# A nanobody interface with a *Pseudomonas* mutase

The target was 5-(carboxyamino)imidazole ribonucleotide mutase from *Pseudomonas*, with the sequence: MITPTNALIVVLEKLGIPYEVKVVSAHRTPDLLFQYADEAESRGIEVIIAGAGGAAHLPGMCAAKTHLPVLGVPVQSSMLSGVDSLLSIVQMPAGIPVATLAIGKAGAINAALLSASILGAKHPQFHAVLKKFRAEQTDSVLDNPDPRIA

The starting binder was a 125-residue nanobody (VHH): DVQLVESGGGLVQPGGSLRLSCAASGRTEGIYFMGWFRQAPGKEREFVVAISKKGIIIDAVSLEGRFTISRDNAKNTVYLQINSLRPEDTAVYYCASLFLERDKKRGRWELGEYWGQGTLVTVSS

Structure prediction before any mutation:
């Protein structure tokens, strides 16, 4: 059940970030993807997180149609452990950036955290929530200063 | 620890309906998702539907809305309503949960998952 999408949602809910989820096939419904990306800013969306596996064109296609920040999360593929996904997303031509995160779960978690950073510039509550999240990690390390001990 | 127990599987006729239950017990405060997967004979396990702690529902587009998830927070239970059953819906249905906890050894948040044992749904005349 740990998928990049579900990991992303868990952290977004932990951080209290309002979100929506749209499942889109870049190969089957490209017009739907372009419409979503084109309308996102006027609908009040401030950050787009796009996950894709295999020949992962979705984040780049989304980024070509919007000025909103697009965070790309490569998902693990059955054949190459997500390296093909990563290369498809990170190799964007100049002028169409996708901020590319780690493959899989780690990238999804960090996409949520980076979204809080981006949103925090305009909405101070997300800056505060991100600080709390990081402080809770630090408190755990201080409570157990020897990393070899649980 | 979290334990998940599915129930409600059985034999049904095509066109019928079935309601599966998944009861969570143990330390359930950290659960952020509960949901359903299925595995038909000779196929890989596939996602059906899940519900987040805040009630956001994620479902598989290919299932055409015939699968509905609901949650009873007082009982820590999720339900899967399956309507208009077809022979291709025959599978073992698994409940799964996704939780967030601190890894005290590494001082960071970690994601974990628990799975039920599965309940068999058979659709045949």
């Amino acid at each position: 059940m740990i998928t990049p999408t579900n990991a992303l949602i868990v952290v977004l809910e932990k951080l209290g970030i309002p979100y929506e989820v749209k499942v889109v096939s870049a190969h089957r419904t490209p017009d739907l993807l372009f419409q979503y990306a084109d309308e996102a800013e006027s609908r009040g969306i401030e950050v787009i997180i796009a996950g894709a596996g295999g020949a992962a064109h979705l984040p780049g296609m989304c980024a070509a149609k919007t000025h909103l920040p697009v965070l790309g999360v490569p998902v693990q593929s059955s054949m190459l452990s997500g390296v093909d996904s990563l290369l498809s997303i990170v190799q964007m031509p100049a002028g169409i950036p996708v901020a590319t995160l780690a493959i899989g779960k780690a990238g999804a978690i960090n996409a949520a955290l980076l979204s809080a950073s981006i949103l925090g510039a305009k909405h101070p509550q997300f800056h505060a929530v991100l600080k709390k999240f990081r402080a809770e990690q630090t408190d755990s390390v201080l409570d157990n200063p020897d990393p070899r001990i649980a | 620890d979290v334990q998940l127990v599915e129930s409600g599987g059985g034999l049904v006729q095509p066109g019928g309906s079935l309601r599966l239950s998944c009861a969570a017990s143990g330390r359930t405060e950290g659960i952020y998702f509960m949901g359903w997967f299925r595995q038909a004979p000779g196929k890989e396990r596939e996602f059906v539907v899940a519900i987040s702690k805040k009630g956001i529902i994620i479902d598989a587009v290919s299932l055409e809305g015939r699968f509905t998830i609901s949650r009873d927070n007082a009982k820590n239970t999720v339900y899967l309503q399956i309507n208009s059953l077809r022979p291709e819906d025959t599978a073992v249905y698994y409940c799964a949960s996704l939780f967030l906890e601190r890894d005290k050894k590494r001082g960071r948040w970690e994601l974990g998952e628990y799975w039920g044992q599965g309940t068999l749904v058979t659709v045949s005349s």

The site centred on a target helix running from T5 to K14, flanked by the N-terminal M1 and I2, by Y19 and V21, and by helical surfaces around I109 and from F133 to S140. Numbering is sequential along each chain and follows no antibody scheme. All structures and outcomes described here were computed, and none was measured. Each mutant was built on, and compared with, the template, meaning the most favourable design up to that point.

## The N-terminal region and first helix of the target

The edit L111->I was predicted to enhance binding. In CDR3, the leucine had lain against target A7, V10, K105 and I109. Isoleucine kept this hydrophobic seat, giving up target K105 and reaching I2. Since the residues are equal in size, branching closer to the backbone probably gave a better fit. This mutant became the template.

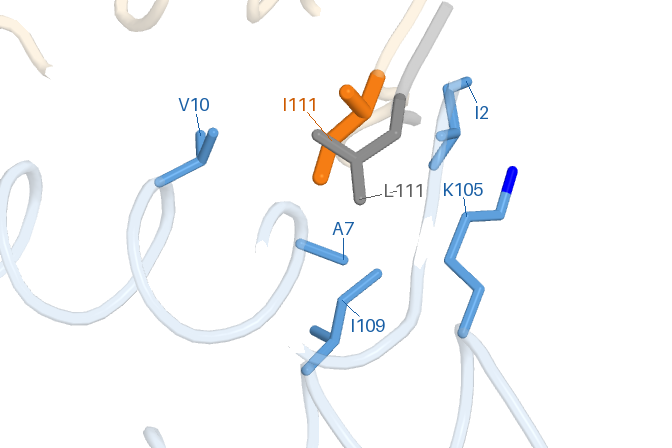
Close-up of L111->I with target I2, A7, V10, K105 and I109, showing the old side chain in gray, the new one in orange and target residues in blue. Throughout, dashed lines are the polar contacts of just the one model drawn; the text follows the consensus of the predictions, so the two can differ.

As a result of K105->M, G112->E and E113->K in the binder, predicted affinity fell sharply. Within CDR3, K105 had only grazed target P147 and G112 had grazed I2, while E113 hydrogen-bonded to the backbone of M1. The mutant could not be placed reliably on the target. Reversing a charge beside the target's amino terminus, or replacing a flexible glycine, may have been responsible. The template was retained.

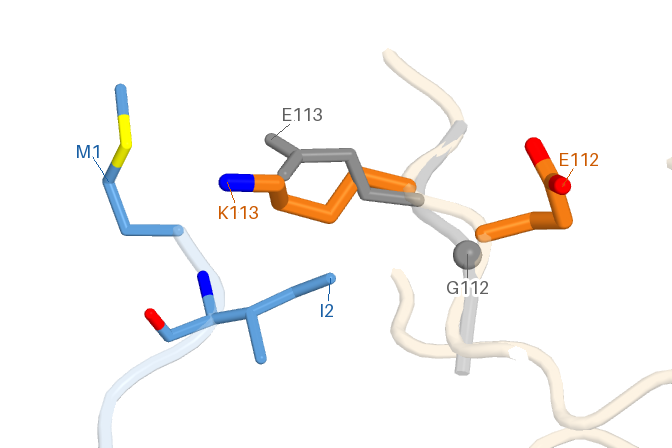
Close-up of E113->K and G112->E with target M1 and I2, the mutant laid onto the earlier design's pose.

With F33->V and K104->R, affinity for the target was expected to increase. The CDR1 phenylalanine had touched target N6, I9 and V10, and the smaller valine kept the hydrophobic I9 and V10. In CDR3, a lysine that merely brushed target S140 and N144 became an arginine forming a salt bridge with D143. Binder I58 also gained target T5. Either edit could have supplied the benefit, and both were carried forward.

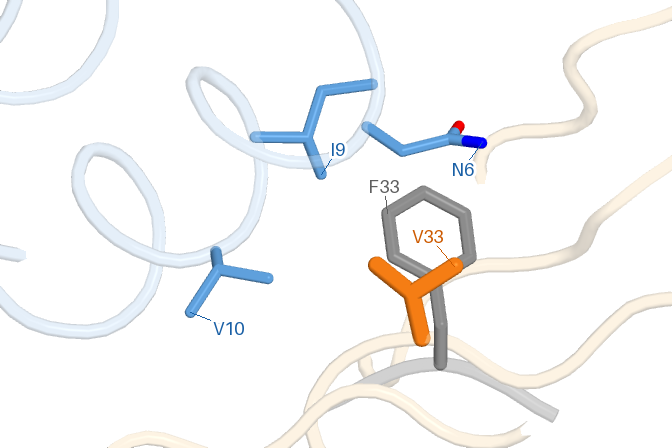
Close-up of F33->V with target N6, I9 and V10.

The consequence of Y32->A, I58->R and L98->R was greatly weakened binding in the model. Y32 in CDR1 had covered target V10, E13 and K14, I58 in CDR2 had met T5 and I9, and L98 in CDR3 had met I2, N6 and V10. No dependable complex emerged. Removing a ring and putting charges against largely nonpolar surface plausibly undid the packing along the helix. None of the edits was kept.

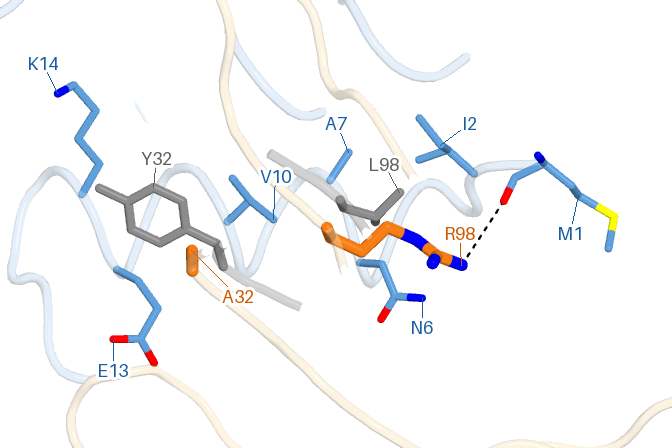
Close-up of L98->R and Y32->A with target M1, I2, N6, A7, V10, E13 and K14.

The mutant carrying Y32->D, S52->D and I111->V was judged highly detrimental to predicted binding. Its position on the target was uncertain, so only the former contacts offered an explanation. Y32 had rested against target E13, and S52 in CDR2 had hydrogen-bonded to E13 and Y19, so the aspartates may have been repelled by that glutamate. Valine also offered less bulk to target A7, V10 and I109. The template stood.

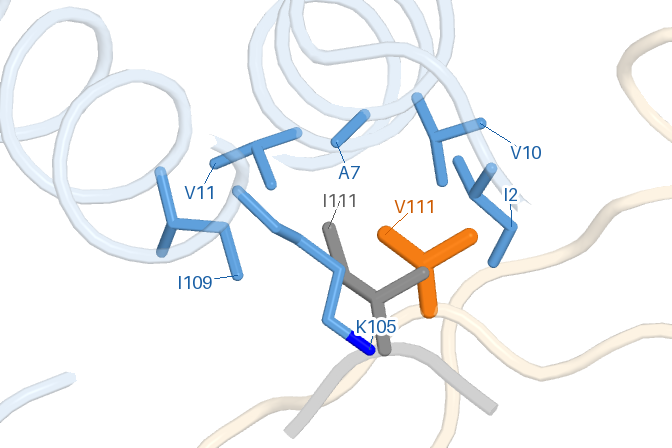
Close-up of I111->V with target I2, A7, V10, V11, K105 and I109.

## The helix face and its flanks

For Y32->F, I56->L and R102->M together, the prediction was enhanced binding. Phenylalanine preserved the contacts with target V10, E13 and K14, suggesting that the hydroxyl was dispensable. In CDR2, residue 56 extended from target Y19 to I9 and V21. In CDR3, methionine exchanged the arginine's hydrogen bond to the E136 backbone for a broader contact along target E136, Q137 and S140. The added nonpolar packing apparently outweighed the loss of the R104 salt bridge and of the I58 contacts with target T5 and I9. All three edits entered the template.

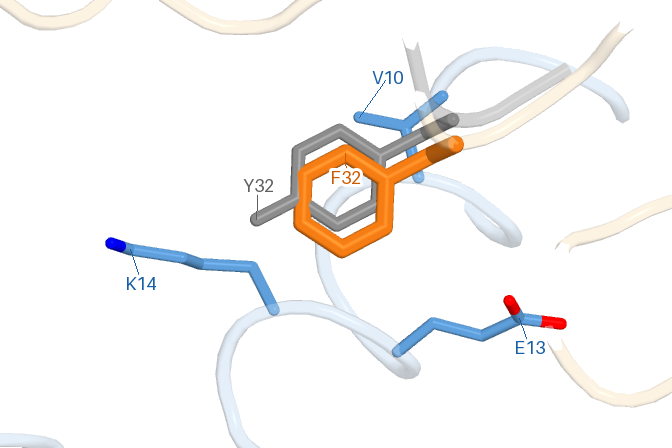
Close-up of Y32->F with target V10, E13 and K14.

Following L98->W, predicted affinity decreased. The leucine had nestled among target M1, I2, N6 and V10, whereas tryptophan engaged only I2. Binder V33 gained target I9 and V10, and I58 regained I9, but A96 lost M1 and W109 lost K14. With these neighbours, the large ring seemed to shift the interface at a net cost, and the edit was not adopted.

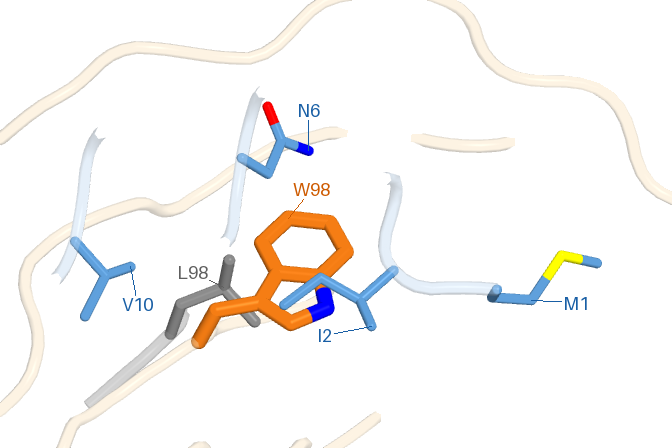
Close-up of L98->W with target M1, I2, N6 and V10.

## CDR2 and the outer part of CDR3

Given S52->L and K54->D, affinity was expected to drop steeply. Both CDR2 residues had hydrogen-bonded to target E13, S52 through its side chain and K54 through its backbone. The model found no trustworthy arrangement for the mutant. Leucine has no hydroxyl to donate, and aspartate would bring negative charge near E13, so either could have disrupted this polar anchor. Both edits were discarded.

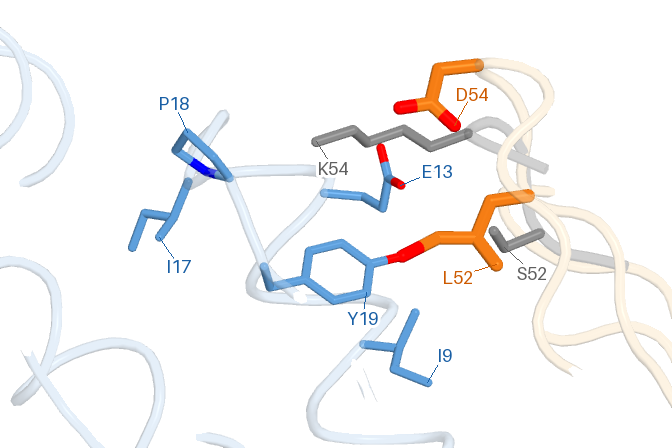
Close-up of S52->L and K54->D with target I9, E13, I17, P18 and Y19.

The edits L56->D and G107->F led to much weaker predicted binding. Aspartate stayed against target Y19 and hydrogen-bonded to it, but lost I9 and V21 and sat close to the like-charged E13. In CDR3, phenylalanine reached target V141, which glycine had only skimmed. Despite some new packing elsewhere, binder F32 lost E13, M102 lost E136 and W109 lost its hydrogen bond to the F133 backbone. Repulsion was a likely contributor, although the edits were not separated. The template was unchanged.

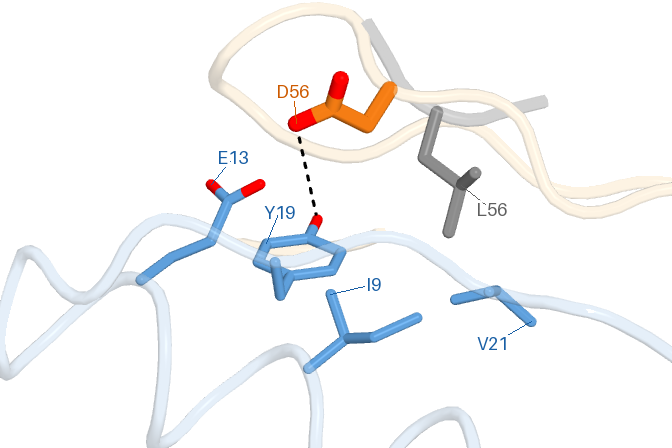
Close-up of L56->D with target I9, E13, Y19 and V21.

The computed verdict on R104->K, G107->E and E113->D was strongly unfavourable. Locally, these CDR3 edits did little: residue 104 kept its backbone hydrogen bond to target N144, residue 113 stayed against I2, and E107 met V141. Further away, binder L98 and L100 lost target V10 and A96 lost M1, although V33 gained V10. A displaced CDR3 might account for the result, but the contacts did not show which edit caused it. None was retained.

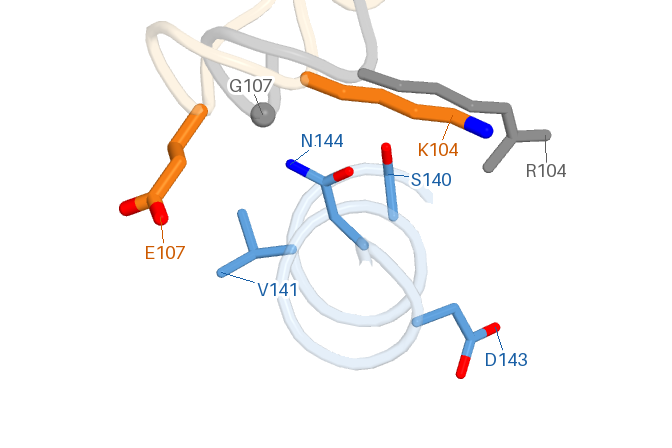
Close-up of R104->K and G107->E with target S140, V141, D143 and N144.

The single edit R108->Y was predicted to reduce binding severely. Arginine and tyrosine alike made only marginal contact with target Q137, so the local contacts did not explain the outcome. Binder L98 lost target I2 and V10 and A96 lost M1, while I111 gained I2 and E113 a hydrogen bond to the M1 backbone. R108 may therefore have helped to shape CDR3, and it was kept.

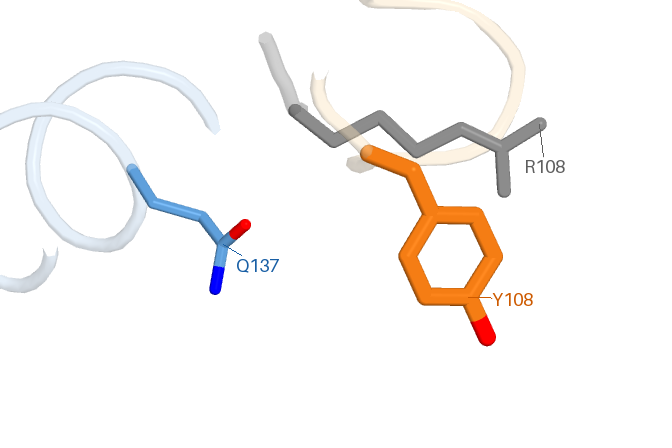
Close-up of R108->Y with target Q137.

As a result of S52->V, L56->V and E110->D, modelled affinity declined steeply. V52 touched target I9 and E13 but could not form the serine's hydrogen bond, and V56 scarcely reached Y19. The backbone hydrogen bonds from binder K53 and K54 to E13 also disappeared. New salt bridges, from K54 to target E13 and from D110 in CDR3 to target K105, did not compensate, which suggested that the hydrogen-bond network mattered more than simple charge pairing. The template remained in place.

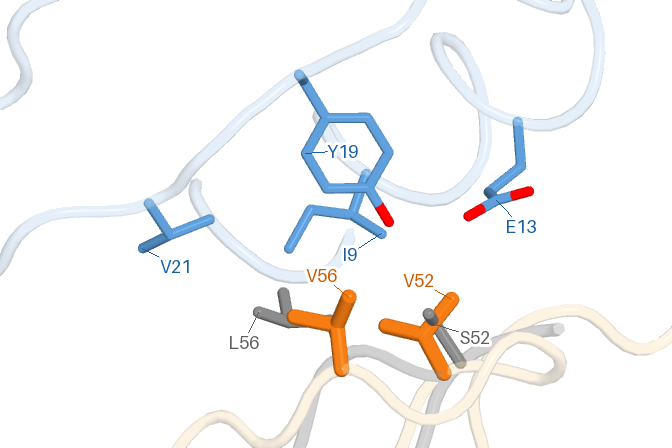
Close-up of S52->V and L56->V with target I9, E13, Y19 and V21.

## Position 98 and its surroundings

With F32->Y, L56->V, I58->V and L98->W combined, affinity was expected to rise. The restored tyrosine still covered target V10, E13 and K14. V56 retained only Y19, V58 met T5 where isoleucine had skirted N6 and I9, and W98 again engaged only I2. Binder V33 gained target N6, I9 and V10, while F37 and A96 lost M1 and W109 lost K14. Because L98->W alone had been unfavourable, its value appeared to depend on context, perhaps with the smaller CDR2 residues letting the binder settle around the ring. All four edits were carried forward.

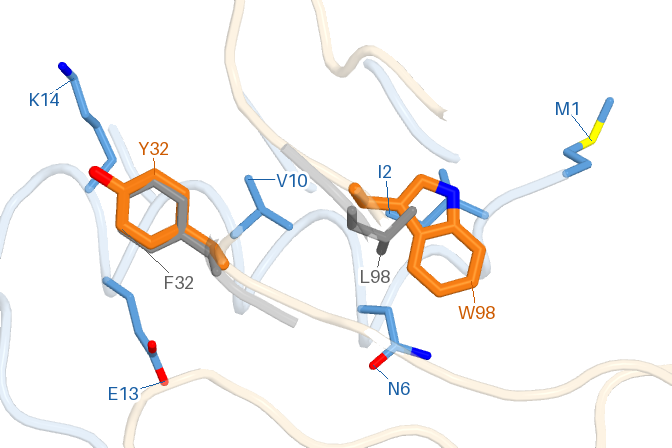
Close-up of F32->Y and L98->W with target M1, I2, N6, V10, E13 and K14.

The consequence of W98->D and I111->L was a large loss of predicted binding. Aspartate touched target M1 and I2, placing a charge against nonpolar side chains, which is usually costly. Leucine kept target A7, V10, K105 and I109 but lost I2, consistent with the earlier preference for isoleucine. Renewed contacts from binder F37, W109 and E113 did not offset these changes, and neither edit was kept.

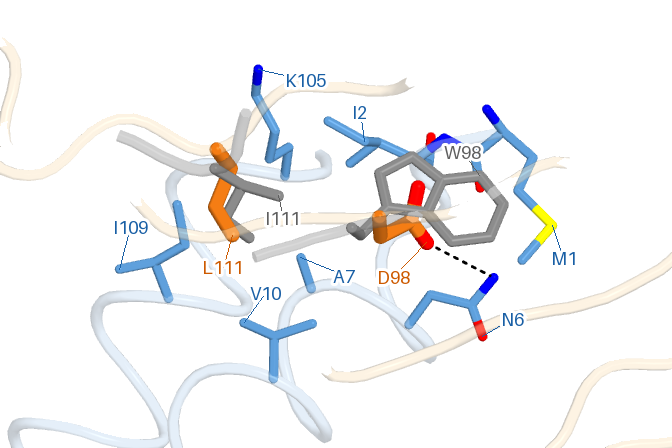
Close-up of I111->L and W98->D with target M1, I2, N6, A7, V10, K105 and I109.

The mutant with A50->V and W98->F was assessed as detrimental to predicted binding. In CDR2, valine pressed against target N6, which alanine had hardly reached, and phenylalanine kept the contact with I2. Binder V33 lost target N6, F47 lost T3 and L100 lost V10, despite gains at target V21, F133 and Q137. Crowding near N6 or the smaller ring could have shifted the binder, and the template was retained.

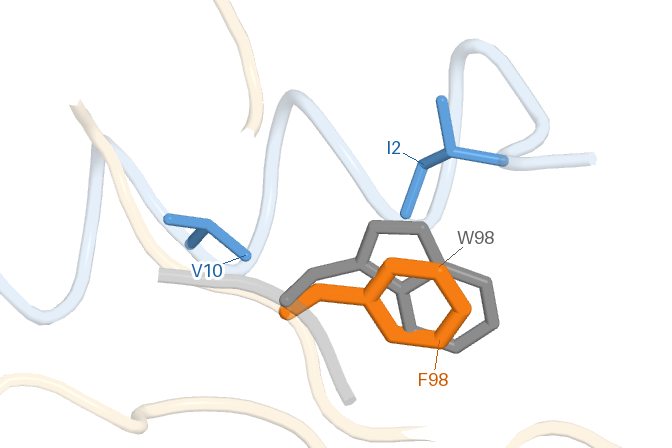
Close-up of W98->F with target I2 and V10.

## What the target asks of a binder

The best design overall carried F33->V, I56->V, I58->V, L98->W, R102->M, K104->R and L111->I relative to the start. It was predicted to bind far better than the starting nanobody, with a confidently modelled interface.

Its sequence was: DVQLVESGGGLVQPGGSLRLSCAASGRTEGIYVMGWFRQAPGKEREFVVAISKKGVIVDAVSLEGRFTISRDNAKNTVYLQINSLRPEDTAVYYCASWFLEMDRKRGRWEIGEYWGQGTLVTVSS

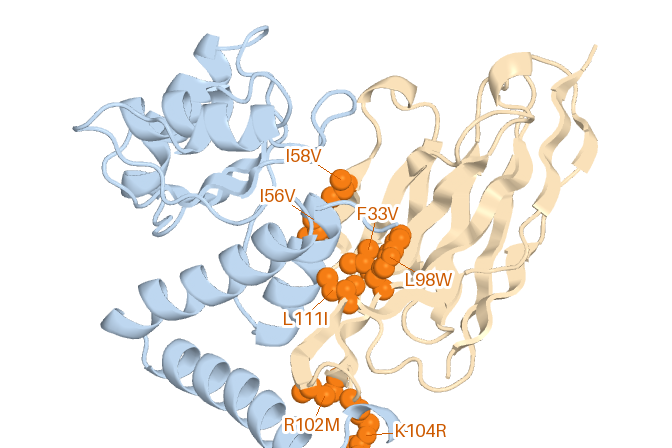
The whole final complex, with the target in pale blue, the binder in pale orange and side chains that differ from the start as orange spheres.

The predictions favoured nonpolar coverage of the target's first helix, especially around V10, by an aromatic ring at binder position 32, valine at 33, leucine at 100 and isoleucine at 111. Target E13 called for hydrogen-bond donors, supplied by the S52 hydroxyl and the K54 backbone. Binder positions 56, 58 and 98 suited hydrophobic residues with sizes chosen together, since tryptophan at 98 was favoured only in a combination that included valines at 56 and 58. On the helix spanning target F133 to S140, the favoured design placed M102 and W109, with R104 reaching N144 beyond.

The predictions argued against acidic residues near target E13, charges at binder position 98 and loss of the serine at 52, although these conclusions rested on combined edits. They also favoured leaving lightly contacting CDR3 residues such as G107 and R108 alone, and did not support adding salt bridges at the expense of packing or hydrogen bonds.